A binder to this site on the LprI-like N-terminal domain-containing protein of Acetobacter okinawensis had to cover a largely helical surface of mixed chemistry. Small nonpolar side chains and an aromatic ring lay among amides, hydroxyls, histidines and charges of both signs, so burying the former meant finding partners for the latter or leaving them to water. The binder was a nanobody (VHH). All structures and changes in binding described here came from computation, not from measurement.

Target sequence: MSTGDAAQGVNYAMIACMTHEDTQQDKQLNQAYKATMSRLGPAQKTALRESERAWIKNRSAPCDKKLAGEDGQMAQVDAAGCHLDETINRIIFIENYK

Starting nanobody sequence: QVQLQESGGGLVQAGGSLRLSCKASGIDFSLTLFTWYRQAPGKERELVALINKYNISLTVDSVKGRFTISRDNVQNTVYLEMNNLKPEDTAVYYCNAEDLDTEEQYWGQGTQVTVSS

This is the structural model for those sequences.
Amino acid sequence: MSTGDAAQGVNYAMIACMTHEDTQQDKQLNQAYKATMSRLGPAQKTALRESERAWIKNRSAPCDKKLAGEDGQMAQVDAAGCHLDETINRIIFIENYK
Amino acid sequence: QVQLQESGGGLVQAGGSLRLSCKASGIDFSLTLFTWYRQAPGKERELVALINKYNISLTVDSVKGRFTISRDNVQNTVYLEMNNLKPEDTAVYYCNAEDLDTEEQYWGQGTQVTVSS
Repeated sequence: MSTGDAAQGVNYAMIACMTHEDTQQDKQLNQAYKATMSRLGPAQKTALRESERAWIKNRSAPCDKKLAGEDGQMAQVDAAGCHLDETINRIIFIENYK
Repeated sequence: QVQLQESGGGLVQAGGSLRLSCKASGIDFSLTLFTWYRQAPGKERELVALINKYNISLTVDSVKGRFTISRDNVQNTVYLEMNNLKPEDTAVYYCNAEDLDTEEQYWGQGTQVTVSS
């Protein structure tokens, strides 16, 4: 039974797929940022810029926790999904920014 | 122009270690998925390891615990650290880079790893 090799192919595909989707969502994040910035006044532009810098600095922290103390490939798959979810949630935050 | 240059291969005795390097130029390293493959004589090319822009990585079961993939975003280089090498690890090792924006794939020329018993 080739359980290890078949599981490797599935996990590879999931990580690659989520990384591709995260890249698409990152493009949408950049577009949302530009669109939101264009409607804000100077004080709000400064606040959002600082928020975005802080978010970029810390975006990986919740996802890194999924790798703590674990060596399994499922932790890597979960971390890839975590990054995708973080990117999507940030888009929603930016689009709804005052 | 995108270029991938592998290095670090060679002849080593079983139980030995090698570190392969894949230096990338002409590509946005932050938008690139890197994968190591290997191809032994008479066999199909097989996956060895991948690493994405967040350092999320995978190594196949046959090399788990012996090989480690990593990346250096300053030097634009991906590494494959190979320990406790076995004769069955003998192969040409290839670096693959996929631009996640354009979906274009790029290959290095390969580096030979030969593990003697």

Residues were numbered sequentially along each chain, not by an antibody scheme. In the starting model, the binder's CDR2 made most of the contacts, spanning target residues from Tyr12 and Ile15 to Asp22 and His83. CDR3 lay along the target helix from Thr19 to Lys27, while CDR1 and the framework reached Ala16, Tyr12 and Gln8. Each mutant was made from, and compared with, the best design at that point, termed the parent. Mutations always refer to the binder.

The mutant combining leucine 33 to tyrosine, leucine 50 to tyrosine, asparagine 52 to glycine and tyrosine 54 to glycine was predicted to underperform the parent by a wide margin. It could not be placed reliably on the target and was discarded. In the parent, the leucines had rested against target Ala16 and Tyr12, Asn52 had hydrogen-bonded to target Thr19, and Tyr54 to target Asp22 and Arg59. Crowding by the new rings and loss of polar side chains were both plausible causes, but could not be separated.

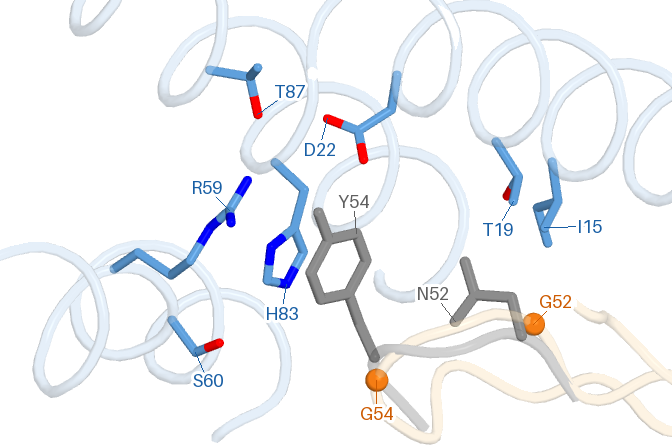
Tyrosine 54 to glycine and asparagine 52 to glycine, overlaid on the parent's pose near target Thr19, Asp22 and Arg59, with old side chains gray, new ones orange and target residues blue. In every panel, a dashed line is a polar contact in that particular model; the discussion ignores those that don't recur across predictions.

With glutamate 103 to aspartate, in CDR3, predicted affinity stayed at the parent's level. The glutamate had made no persistent contact, whereas the shorter aspartate hydrogen-bonded to target His20, and binder Leu50 additionally reached target Ile15. These contacts brought no evident advantage, and the parent was kept.

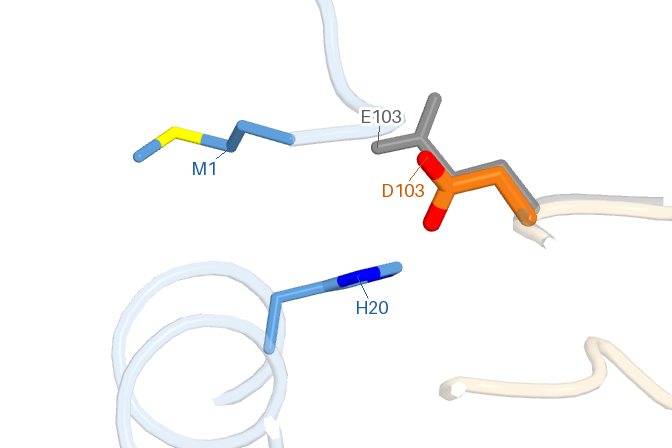
Glutamate 103 to aspartate, shown with target Met1 and His20.

Carrying isoleucine 56 to glutamine, the binder was predicted to bind worse than the parent. This CDR2 isoleucine had nestled against target Ile15, Gln76, Ala79, Ala80 and His83, but glutamine kept only the contacts with the alanines. A flexible amide probably suited this largely nonpolar patch less well than a branched hydrocarbon, and isoleucine was retained.

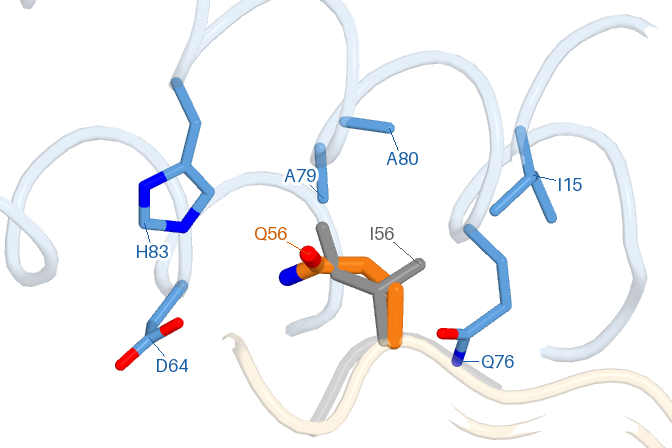
Isoleucine 56 to glutamine, among target Ile15, Gln76, Ala79, Ala80 and His83.

The binder with glutamate 98 to leucine, in CDR3, outbound the parent in the predictions and replaced it. The glutamate had only grazed target His20, and leucine made no lasting target contact, so the contacts did not explain the gain. Removing a charge at the edge of the interface, or altering how the loop sat, may have helped.

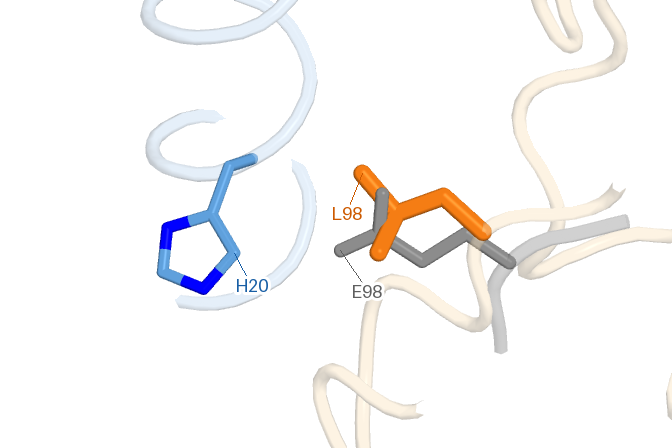
Glutamate 98 to leucine, near target His20.

For serine 57 to threonine, in CDR2, computed affinity was essentially unchanged, and the mutation was not adopted. Both residues hydrogen-bonded to target Gln76 through the backbone, an interaction that an extra side-chain methyl group would not be expected to disturb.

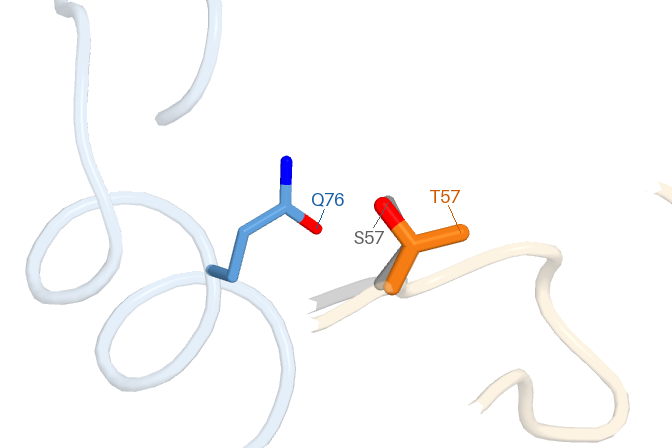
Serine 57 to threonine, beside target Gln76.

When glutamate 103 to aspartate was introduced into the Leu98 parent, the mutant was predicted to bind much like that parent. In this background the glutamate already hydrogen-bonded to target His20, and aspartate did the same. Either carboxylate evidently could reach the imidazole, and the parent stood.

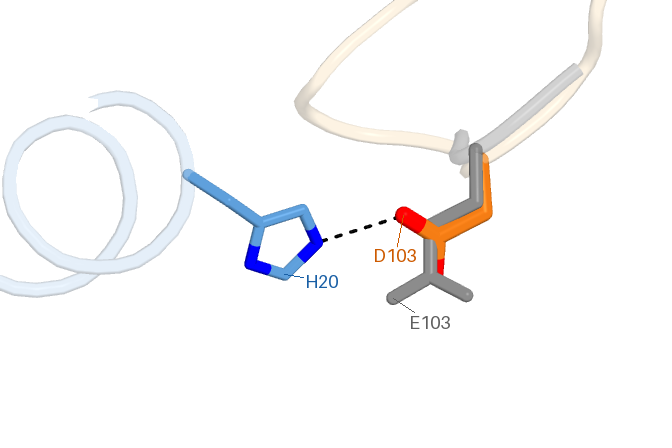
Glutamate 103 to aspartate, next to target His20.

The mutant with leucine 50 to valine, in CDR2, matched the parent in modelled binding and was not carried forward. Valine lay against target Tyr12 as leucine had, suggesting that a smaller aliphatic side chain was enough to meet the ring.

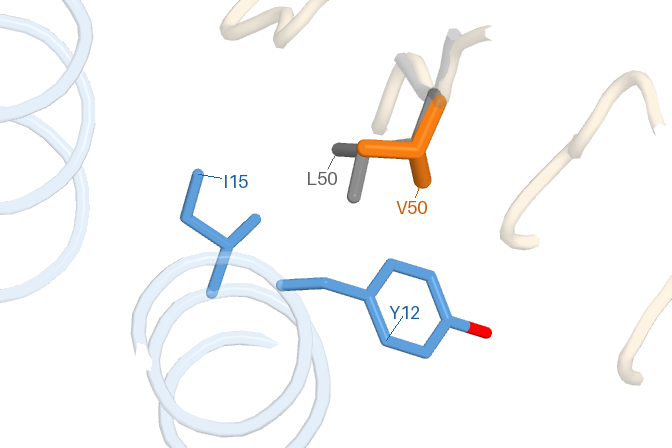
Leucine 50 to valine, shown with target Tyr12 and Ile15.

For the combination of leucine 33 to glycine, lysine 53 to threonine, serine 57 to threonine and leucine 100 to threonine, predicted affinity fell far below the parent's. No dependable complex emerged, and the mutant was dropped. In the parent, Leu33 had covered target Ala16, Lys53 had paired with target Asp22 and hydrogen-bonded to Thr23, and Leu100 had lain over target Thr19, His20 and Thr23. Since Thr57 had been tolerated alone, suspicion fell on the other mutations, though on none individually.

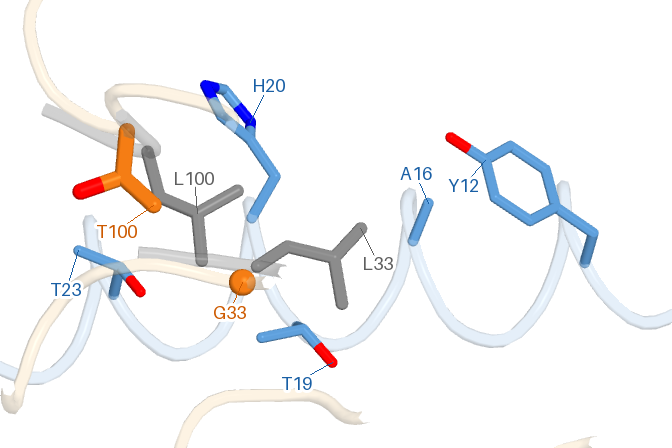
Leucine 100 to threonine and leucine 33 to glycine, superimposed on the parent's pose with target Tyr12, Ala16, Thr19, His20 and Thr23.

Carrying leucine 50 to valine, serine 57 to threonine, leucine 100 to phenylalanine and glutamate 103 to aspartate, the binder was predicted to bind better, and it became the parent. Each new residue kept its predecessor's partners. In particular, Phe100 covered target Thr19, His20 and Thr23 and preserved a backbone hydrogen bond to Gln24. Binder Leu33 also gained contact with target Tyr12. The mutations at 50, 57 and 103 had each been neutral alone, but Phe100 had not been tested separately, so the gain could be assigned only to the set.

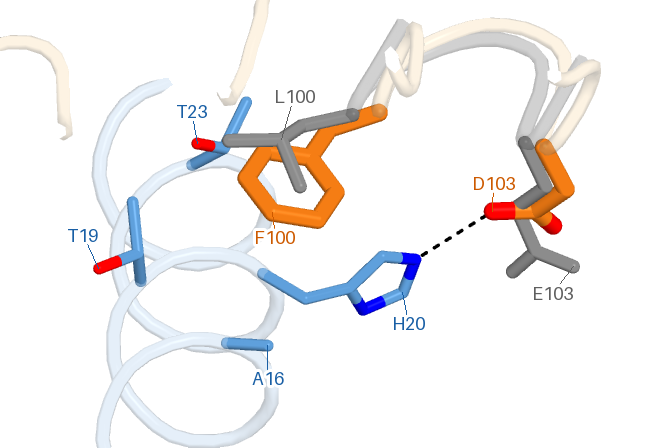
Leucine 100 to phenylalanine and glutamate 103 to aspartate, along target Ala16, Thr19, His20 and Thr23.

The binder with lysine 53 to serine, in CDR2, fell far short of the parent in predicted binding and was rejected. Lysine had lain along target Thr19, formed a salt bridge with Asp22 and hydrogen-bonded to Thr23, whereas serine merely brushed Thr19. Binder Tyr54 also lost its hydrogen bond to target Arg59, and a new contact between binder Leu31 and target Thr23 did not compensate. Serine apparently lacked the reach and charge needed here.

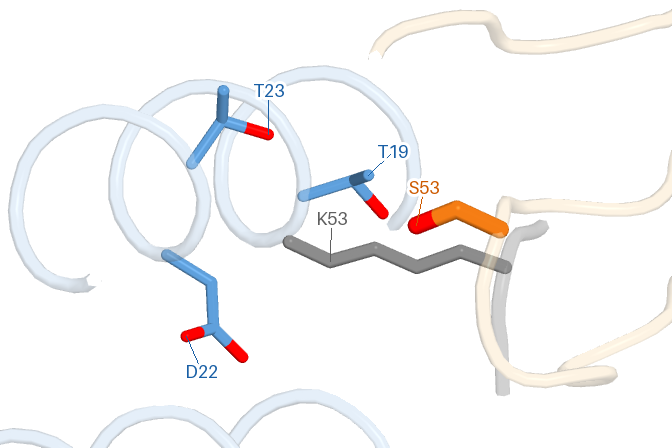
Lysine 53 to serine, facing target Thr19, Asp22 and Thr23.

With lysine 53 to glutamate, computed affinity was greatly diminished relative to the parent. No credible binding geometry was found, and lysine was kept. The mutation removed the salt bridge and would have set a carboxylate near target Asp22. Together with the serine result, this suggested that a long, positive side chain was important at this position.

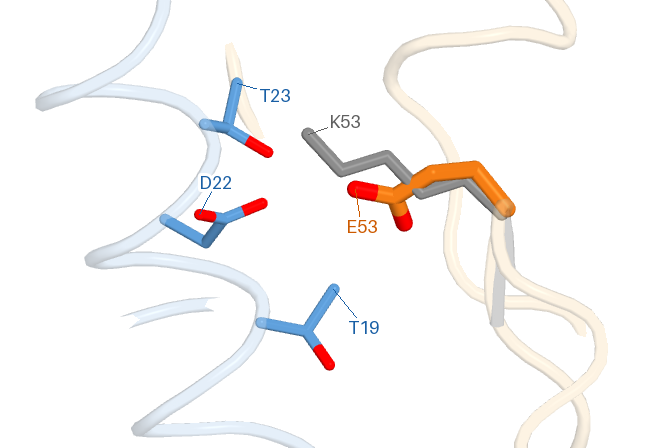
Lysine 53 to glutamate, shown with target Thr19, Asp22 and Thr23.

Carrying phenylalanine 100 to glycine, the binder was expected to bind about as well as the parent, which remained in place. Glycine only skimmed target His20, Thr23 and Gln24, and binder Leu33 lost contact with target Tyr12. Meanwhile, binder Lys53 and Asp103 settled against target Asp22 and His20, respectively, perhaps offsetting these losses. Despite its broad contact, the ring appeared dispensable in this background.

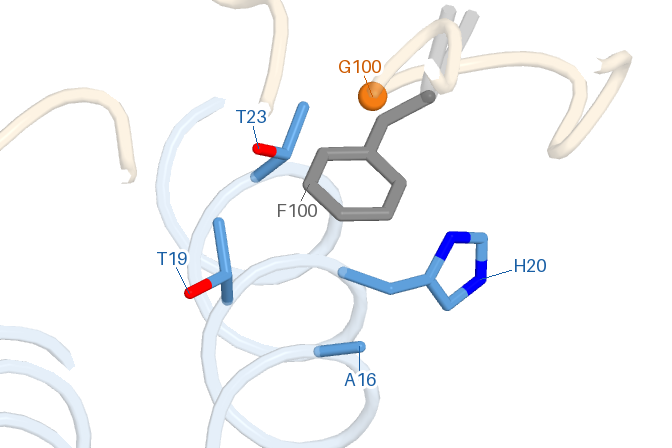
Phenylalanine 100 to glycine, beside target Ala16, Thr19, His20 and Thr23.

The mutant with valine 50 to isoleucine, tyrosine 54 to asparagine, isoleucine 56 to glycine and phenylalanine 100 to methionine was predicted to underperform the parent severely. Its placement was uncertain, and it was set aside. The mutations at 50 and 100 kept nonpolar character at positions that had tolerated change. The likelier causes were removal of Ile56 from the patch around target Ala79 and Ala80, and of the Tyr54 ring from against target Asp22 and His83.

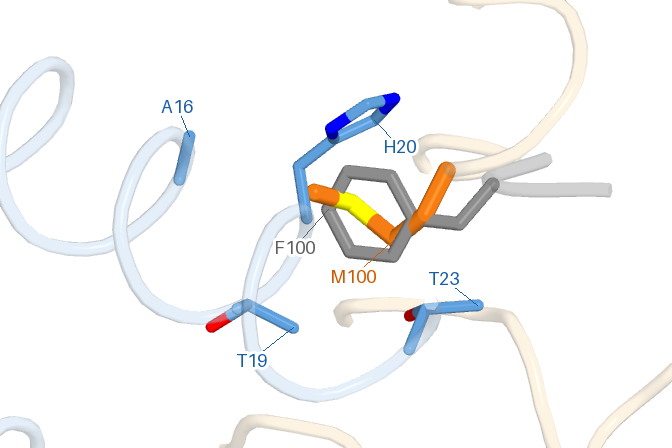
Phenylalanine 100 to methionine, shown with target Ala16, Thr19, His20 and Thr23.

For threonine 35 to tyrosine, tyrosine 54 to arginine, leucine 58 to phenylalanine and phenylalanine 100 to glutamate together, predicted affinity dropped sharply. The complex could not be modelled with confidence, and the parent was retained. Thr35 had made glancing contact with target Tyr12, and Leu58 had fitted among target Asn11, Tyr12, Ile15 and Gln73, where larger rings may have clashed. Arg54 could have been repelled by target Arg59, and Glu100 put a charge where a ring had packed. None of these effects was isolated.

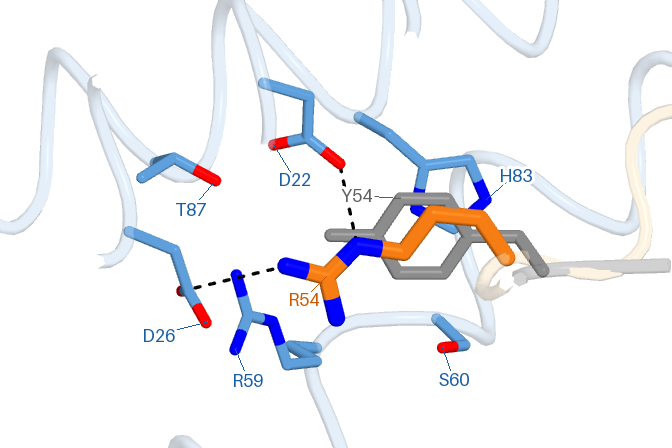
Tyrosine 54 to arginine, near target Asp22, Arg59 and His83.

Carrying asparagine 52 to histidine, tyrosine 54 to serine, threonine 57 to leucine and aspartate 103 to glutamine, the binder was predicted to bind far worse than the parent. It too lacked a trustworthy pose and was discarded. The replaced residues had hydrogen-bonded to target Thr19 (Asn52), Asp22 and Arg59 (Tyr54), Gln76 (the Thr57 backbone) and His20 (Asp103). Serine probably could not span the distance that tyrosine had, although any of the mutations might have contributed.

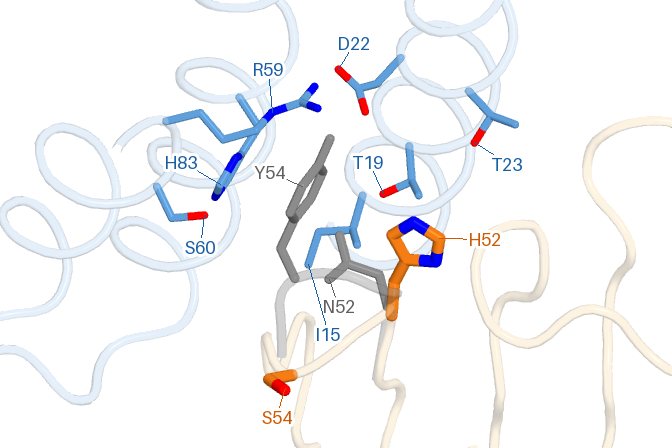
Tyrosine 54 to serine and asparagine 52 to histidine, laid onto the parent's pose with target Thr19, Asp22, Arg59 and His83.

The binder with tyrosine 54 to histidine alone underperformed the parent in the predictions and was not kept. Histidine still touched target His83 and hydrogen-bonded to both it and Asp22, but the hydrogen bond to Arg59 and the packing against Asp22 were lost. The shorter imidazole seemed only a partial substitute for a phenol, whose hydroxyl can donate to a carboxylate while accepting from an arginine.

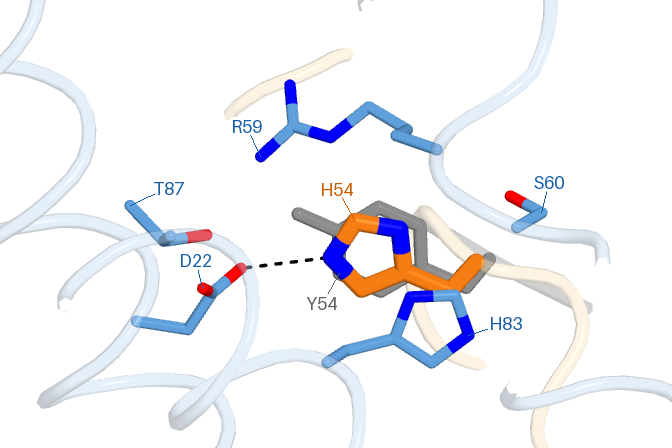
Tyrosine 54 to histidine, among target Asp22, Arg59 and His83.

With aspartate 28 to threonine, in CDR1, predicted affinity improved, and this mutant became the parent. Neither residue contacted the target persistently. Elsewhere, binder Leu31 came to rest on target Thr23, Lys53 packed against target Asp22, and Asp101 added a backbone hydrogen bond to target Lys27. The effect was presumably indirect, arising from loop conformation or the removal of a negative charge.

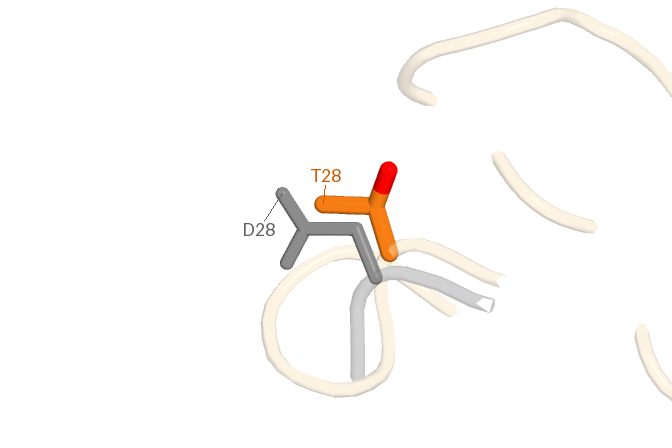
Aspartate 28 to threonine, with no target residue near enough to be drawn.

Carrying aspartate 103 to asparagine, the binder was predicted to bind like the parent, and aspartate was retained. The amide hydrogen-bonded to target His20 just as the carboxylate had, implying that this contact did not require a charge.

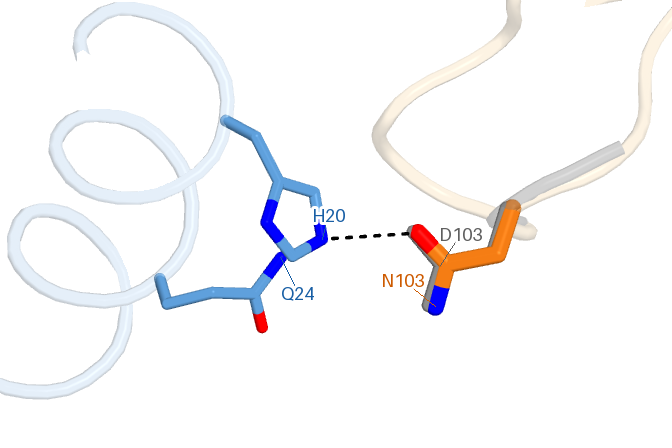
Aspartate 103 to asparagine, shown with target His20 and Gln24.

The best design overall was therefore the parent bearing Thr28, Val50, Thr57, Leu98, Phe100 and Asp103. Its interface was modelled with confidence, and its predicted binding was far better than that of the starting nanobody.

Final nanobody sequence: QVQLQESGGGLVQAGGSLRLSCKASGITFSLTLFTWYRQAPGKERELVAVINKYNITLTVDSVKGRFTISRDNVQNTVYLEMNNLKPEDTAVYYCNALDFDTDEQYWGQGTQVTVSS

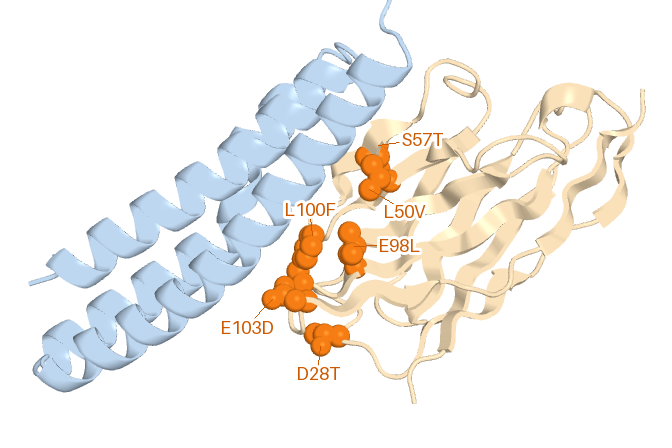
The whole final complex, with the target pale blue, the binder pale orange and side chains that differ from the start as orange spheres.

Taken together, the predictions favored an interface carried by CDR2. Binder position 53 called for a long, positive side chain facing target Asp22 and Thr23, position 54 for a tyrosine bridging target Asp22 and Arg59, and position 56 for a branched hydrophobe against target Ile15, Ala79 and Ala80. The favored design also kept Asn52 on target Thr19, aliphatic residues at 33, 47, 50 and 58 around target Tyr12, and Asp101 paired with target Lys27, although of these only position 50 was varied alone.

The predictions allowed leucine or valine at 50, serine or threonine at 57, phenylalanine or even glycine at 100, and glutamate, aspartate or asparagine at 103. They preferred leucine at 98 and threonine at 28 to the original acidic residues, despite the lack of steady target contact at either position. They disfavored a short or acidic residue at 53, histidine at 54, a polar amide at 56, and combinations that replaced Lys53 or Tyr54 along with several other interface residues.